Target, a bacterial carboxymuconolactone decarboxylase: MTQFPIHTVDTAPEGSRPFIAGARAAFGLVPNLVGEFAESPAVIEGYRSLAGAYQKSDLTPLEREIVLIAASVENACHYCVAAHTTVTQGQHLDQTVIQAVRNGGPIADARLEALRDFATRVVRERGWVSDADVNRLIGAGYTAGNVLEVVLGVGLKTISNYVNHIAETPVDAAFQANAFTPRKAA

Starting design, a 70-residue minibinder: DDDFDDDDREIARRFLRALAAFADSDGDDGDTEFVEAVLDAYEKDNDKDMDEFDEEDYLQLAVLYLSMLI

Folding the sequences together gives this model.
Amino acid sequence: MTQFPIHTVDTAPEGSRPFIAGARAAFGLVPNLVGEFAESPAVIEGYRSLAGAYQKSDLTPLEREIVLIAASVENACHYCVAAHTTVTQGQHLDQTVIQAVRNGGPIADARLEALRDFATRVVRERGWVSDADVNRLIGAGYTAGNVLEVVLGVGLKTISNYVNHIAETPVDAAFQANAFTPRKAA
Amino acid sequence: DDDFDDDDREIARRFLRALAAFADSDGDDGDTEFVEAVLDAYEKDNDKDMDEFDEEDYLQLAVLYLSMLI
């Protein structure tokens, strides 16, 4: 839709231009989602702040991506699933695990499966998980801090998943090899 | 293959130039705080200081930066 343009540094609102310019300088391209975020300087700045905080979590790189992909699968965001799958390949993360997350589980490793399941339940239940759900994650070896860090990752992906749904973000060419067709949960 | 190709070297070099530009800007232009968060996360995850980074590290930083944008 023309209501949600994919901005460049030249078309973006003034307050967003530094963030777009930074992405272009650093990577040589601006992801379509980032170009859409730029319509609101508050959104592009806020999202980057939360993303930075999430990367400081005690979760491992693989665990951080499990949470983001699991949330995106549950929210049926094909853009984020394709984009993050591509990124996990660039990070050399375990693709057997990533493909299991894309397929809705289960992950063979029981600890990582507990994480995937918990993240999925947080999204599905809008945070109304049971004490038993929390205890399963803790019992798998995660901390109370990790529980909150999963919520942070779910929050981050809620922003991007919803923007992609509303703006109908086209999947960038760079992510097309990992295209994803969402399935509605029964 | 696992070989470091010309496209990977260009990505790493581009990210290096972006880091240098952010360091020289006095923190008011671009994504200085965000870039610092990317560096801090990478250094923590890899138990490695920036002065130890090789080309693969800068490629991984560029990929991490991209992952945090989306």

The target site is mostly helical. It includes a nonpolar surface around Ala26, Phe27, Pro31 and Val87, and a more polar stretch with Arg48, Gln55, Asp58 and Arg64. All structures and binding outcomes here are computed predictions, not measurements. Each step makes one or more replacements in the incumbent, the best binder so far.

Step 1. Binder Val63, in helix 3, rests against target Val87 and Gly90. How should V63Y rank against the starting design?

Prediction: Far above it, and V63Y becomes the incumbent. Tyr63 keeps those contacts and also reaches target Phe27, so its ring probably bridges a nonpolar gap that valine cannot span. Binder Ala37 and Leu64 also gain contacts.

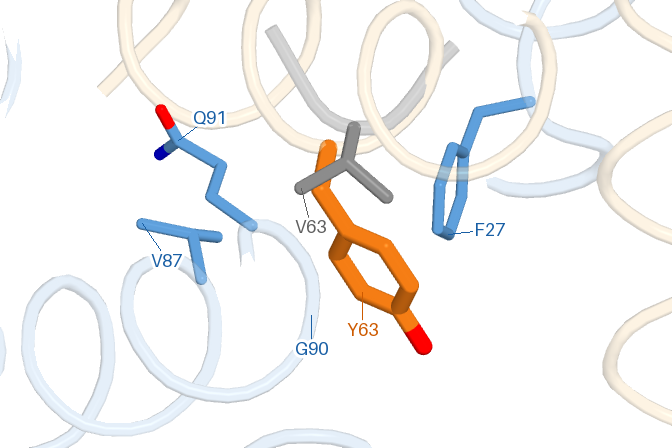
V63Y, with the old side chain in gray, the new one in orange, and target Phe27, Val87, Gly90 and Gln91 in blue. Throughout, dashed lines are the polar contacts of just the one model drawn; the discussion ignores those that don't recur across predictions.

Step 2. Y63F removes the hydroxyl from the binder ring touching target Phe27, Val87 and Gly90. Is this variant predicted to be the better binder?

Prediction: No, it is comparable, and Tyr63 stays. Phenylalanine touches the same residues, which suggests that the ring matters and the hydroxyl adds little.

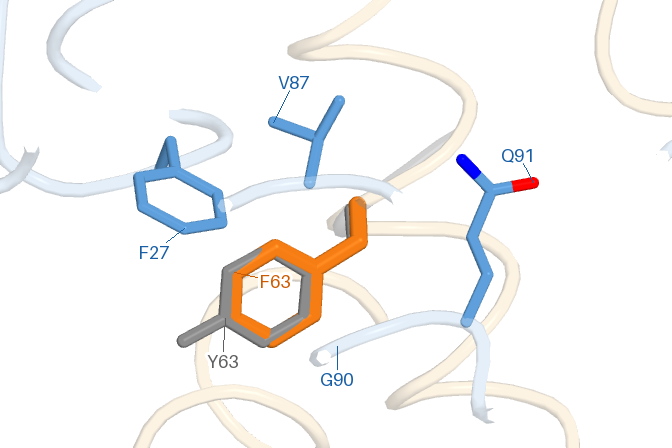
Y63F beside target Phe27, Val87, Gly90 and Gln91.

Step 3. Binder Arg14, in helix 1, lies along target Ala26, Phe27 and Gly28, while binder Gln60, in helix 3, meets target Gln91. Is the binder improved by R14K together with Q60Y?

Prediction: It appears not; modelled binding is far worse, and both are dropped. Lys14 loses target Ala26, Tyr60 still meets Gln91, and binder Ala37 leaves target Gly52. Lysine may cover this surface less well than arginine's flat guanidinium group, but either replacement could be responsible.

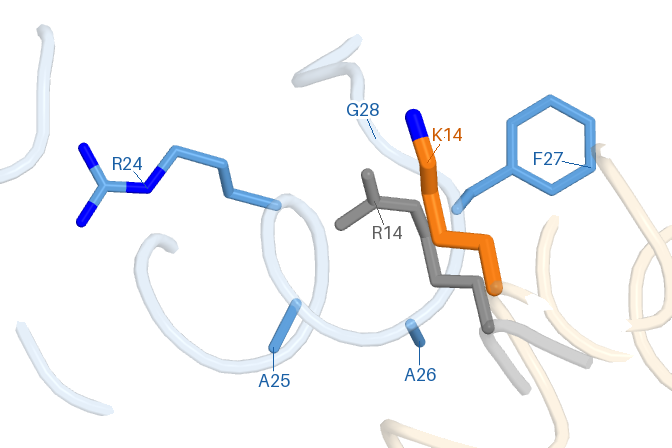
R14K near target Ala25, Ala26, Phe27 and Gly28.

Step 4. The binder's terminal Ile70 touches target Pro31 and Ala83, and its backbone hydrogen-bonds to target Tyr47 and Lys157. Does I70L hurt or help predicted binding?

Prediction: Neither, so Ile70 remains. Leucine trades Ala83 for target Phe175 and preserves the backbone bonds, apparently an even exchange.

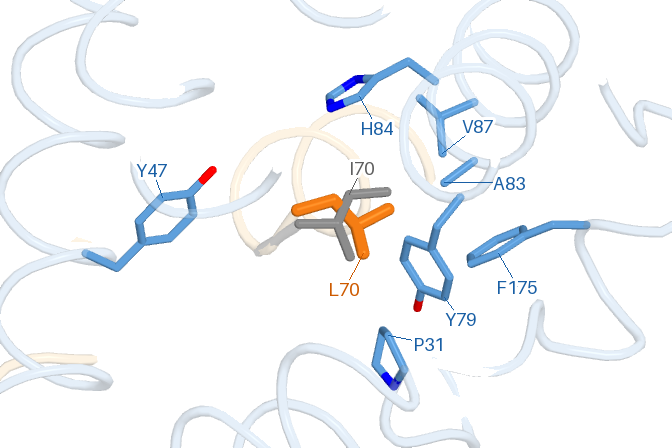
I70L among target Pro31, Tyr47, Ala83 and Phe175.

Step 5. In binder helix 3, Gln60 touches target Gln91. Binder Tyr65 sits against target Ala23 and Ala26 and hydrogen-bonds to the backbone of target Gly22 and Ala23. Is binding expected to be better after Q60K and Y65F, or not?

Prediction: Better, yes, and both join the incumbent. Lys60 reaches target His92 as well as Gln91, while Phe65 gives up the tyrosine's contacts for target Phe27. Binder Phe15 also meets Phe27, as binder Ile11 and Ala62 leave it, and binder Asp28 gains a salt bridge to target Arg48. Aromatic packing around Phe27 may explain the gain, though neither replacement is tested alone.

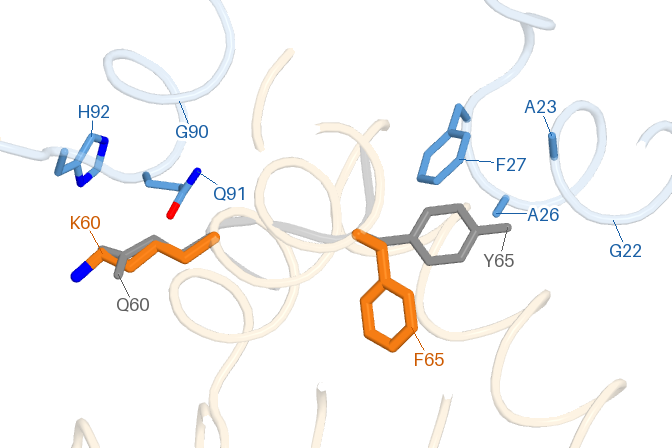
Y65F and Q60K with target Ala23, Ala26, Phe27, Gln91 and His92.

Step 6. Binder Lys44, in helix 2, forms a salt bridge with target Asp58. Where should K44R rank against the incumbent?

Prediction: Level with it, so Lys44 stays. Arginine exchanges the salt bridge for hydrogen bonds to the backbone of target Gln55 and Ser57, but approaches the positive charge of target Arg64. These effects plausibly cancel.

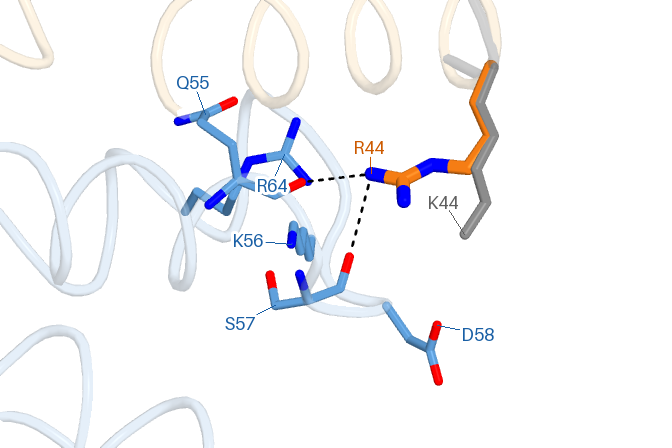
K44R near target Gln55, Ser57, Asp58 and Arg64.

Step 7. Binder Gly30, in helix 2, only grazes target Arg48, and binder Lys44 pairs with target Asp58. Is a variant with G30P and K44R predicted to bind better?

Prediction: No, about the same, and neither is kept. Pro30 meets target Pro18 and Phe19, and Arg44 behaves as before. The new packing may be offset as binder Asp28 loses its salt bridge and binder Phe34 leaves target Ala51 and Gly52.

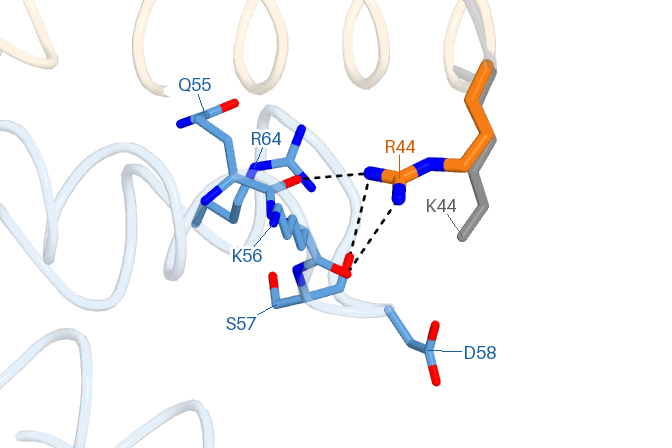
K44R in the paired variant, with target Gln55, Ser57, Asp58 and Arg64.

Step 8. Binder Ala41, in helix 2, sits against target Gln55. Does A41I improve the binder?

Prediction: It appears not; computed binding worsens, and Ala41 is retained. Isoleucine adds target Lys56, but contacts shift elsewhere: binder Phe15 loses target Phe27, binder Ala18 loses target Ala25, and the Asp28 salt bridge opens. The branched side chain may change how the whole binder sits.

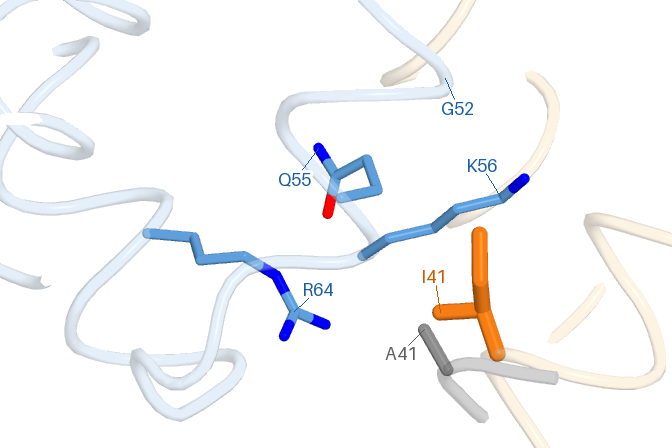
A41I beside target Gly52, Gln55, Lys56 and Arg64.

Step 9. Binder Gly30 has only its glancing contact with target Arg48. Does G30P alone help or hurt predicted binding?

Prediction: Neither, and Gly30 stays. Proline touches target Phe19, while the Asp28 salt bridge is again lost and binder Phe34 leaves target Ala51. Proline seems to redistribute contacts without a net benefit.

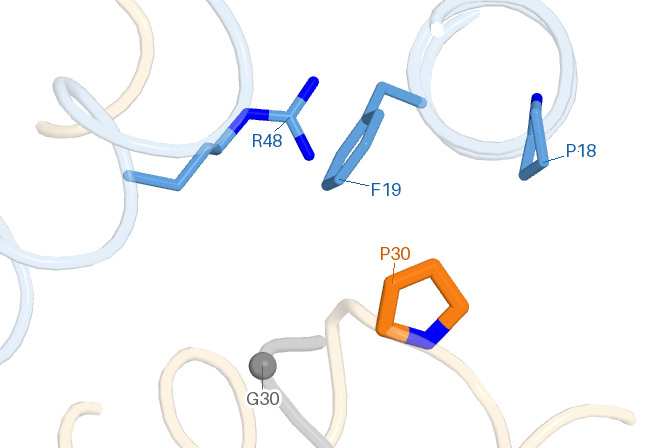
G30P near target Pro18, Phe19 and Arg48.

Step 10. Binder Phe34, in helix 2, covers target Arg48, Ala51 and Gly52. Is modelled binding better after F34Q, or not?

Prediction: It is worse, so Phe34 remains. Glutamine keeps only Arg48, and binder Tyr63 loses target Val87, among other shifts. A broad ring probably suits the flat surface at Ala51 and Gly52 better than a flexible, polar side chain does.

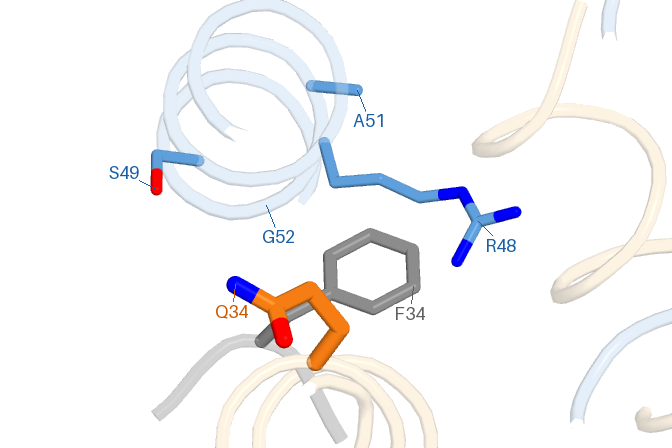
F34Q against target Arg48, Ser49, Ala51 and Gly52.

Step 11. Binder Ala37, in helix 2, contacts target Gly52 and Lys56. How should A37L rank against the incumbent?

Prediction: Below it, and Ala37 stays. Leucine adds target Gln55, yet binder Phe15, Ala18 and Asp28 lose the same contacts as with A41I. This suggests that the helices lie too close here to accept more bulk without moving.

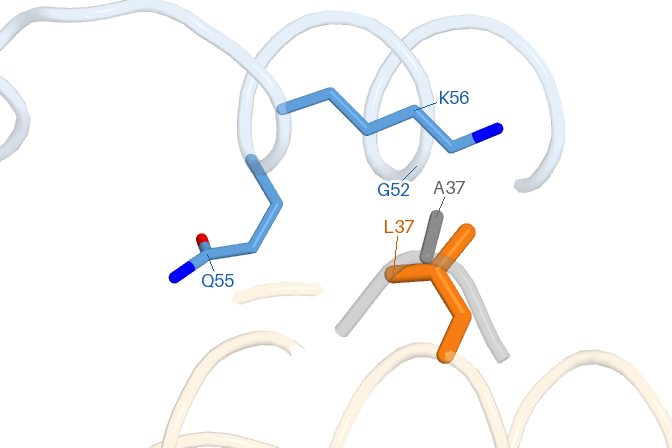
A37L facing target Gly52, Gln55 and Lys56.

Step 12. Binder Glu56, in helix 3, leans on target His92 and hydrogen-bonds to it. Is E56L predicted to give the better binder?

Prediction: No, a comparable one, and Glu56 is kept. Leucine cannot form that bond and scarcely reaches His92, so the interaction probably contributes little, as is common for polar contacts that compete with water.

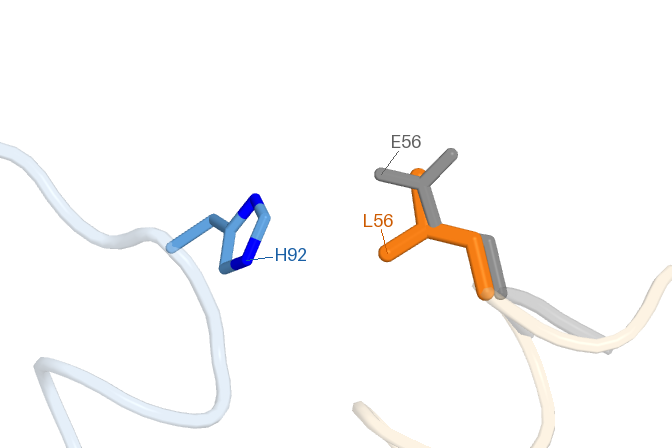
E56L next to target His92.

Step 13. Binder Leu69, at the end of helix 3, touches target Phe19 and Phe27. Is the binder improved by L69I?

Prediction: It appears not; expected binding is about the same, and Leu69 stays. Isoleucine keeps those neighbors and adds target Pro31 and Val34. The contacts do not explain why this brings no gain.

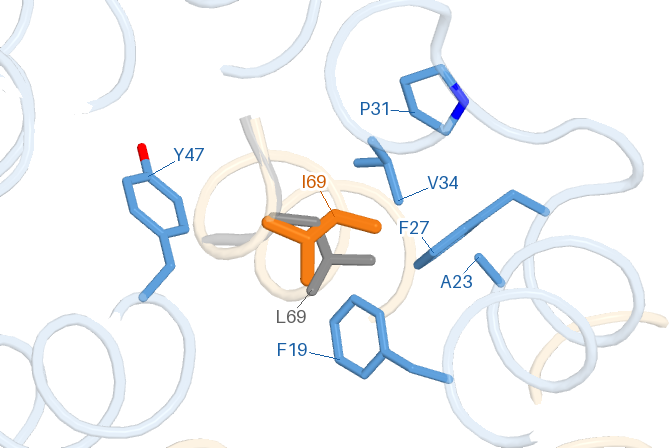
L69I among target Phe19, Phe27, Pro31 and Val34.

Step 14. Binder Phe15, in helix 1, lies against target Ala26 and Phe27. Does F15I hurt or help predicted binding?

Prediction: It hurts greatly, and Phe15 is retained. Isoleucine keeps Ala26 but misses Phe27. The lost aromatic contact is a likely contributor, although other variants lose it at less cost, so the ring may also support the binder's own packing.

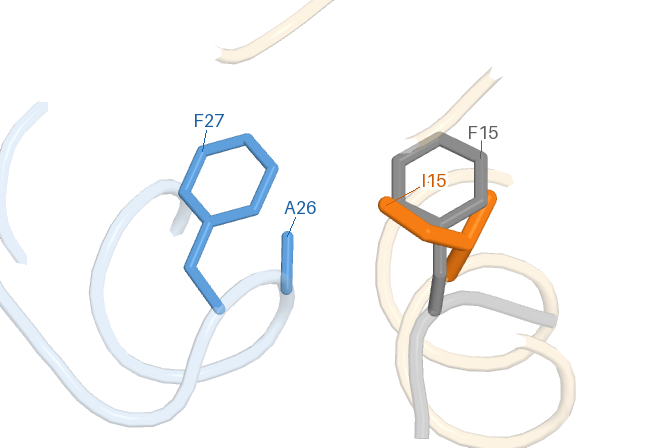
F15I beside target Ala26 and Phe27.

Step 15. Binder Ala18, in helix 1, meets target Ala25 and Ala26. Is computed binding better after A18L, or not?

Prediction: It is far worse, and Ala18 stays. Leucine touches only Ala26. Binder Phe15 loses target Phe27, binder Leu69 loses target Phe19, and the Asp28 salt bridge breaks. A methyl group probably allows a close approach that leucine obstructs.

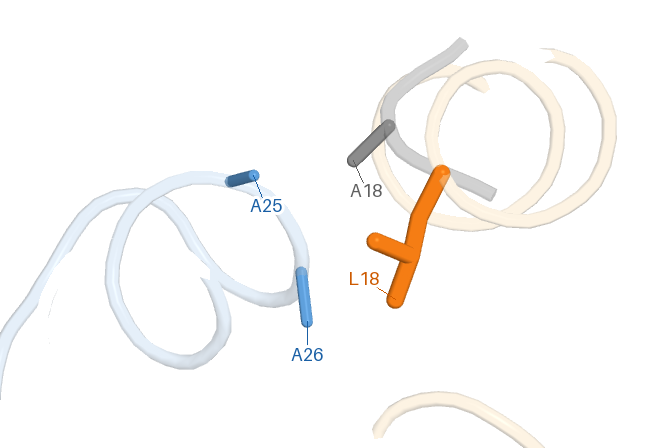
A18L opposite target Ala25 and Ala26.

The best design carries V63Y, Q60K and Y65F, and is predicted to bind far better than the start, with a confidently modelled interface: DDDFDDDDREIARRFLRALAAFADSDGDDGDTEFVEAVLDAYEKDNDKDMDEFDEEDYLKLAYLFLSMLI

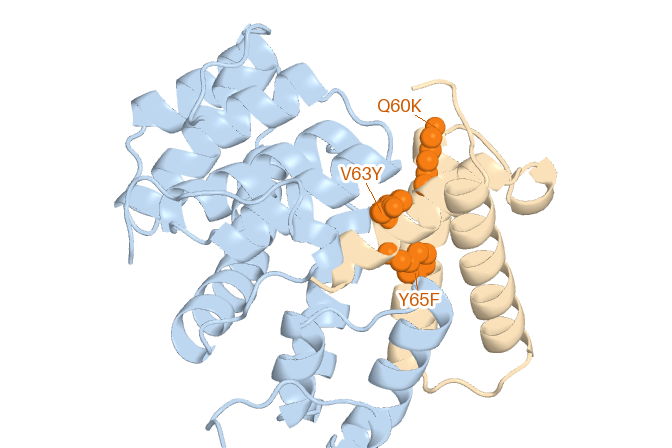
The final complex, with the target in pale blue, the binder in pale orange, and the side chains from Q60K, V63Y and Y65F as orange spheres.

The predictions favor aromatic side chains on the target's nonpolar surface around Phe27 and Val87: tyrosine or phenylalanine at binder position 63, and phenylalanine at 15. Binder Phe65 and Lys60 are favored as a pair. Binder Phe34 suits the surface at target Ala51 and Gly52, and alanine is preferred at binder positions 18, 37 and 41, which face target helices.

They disfavor bulky replacements for those alanines, especially Ala18, as well as isoleucine at 15, glutamine at 34, and R14K combined with Q60Y. Binder positions 30, 44, 56, 69 and 70 tolerate the replacements tried but gain nothing from them, so an added local contact is not enough to expect better binding.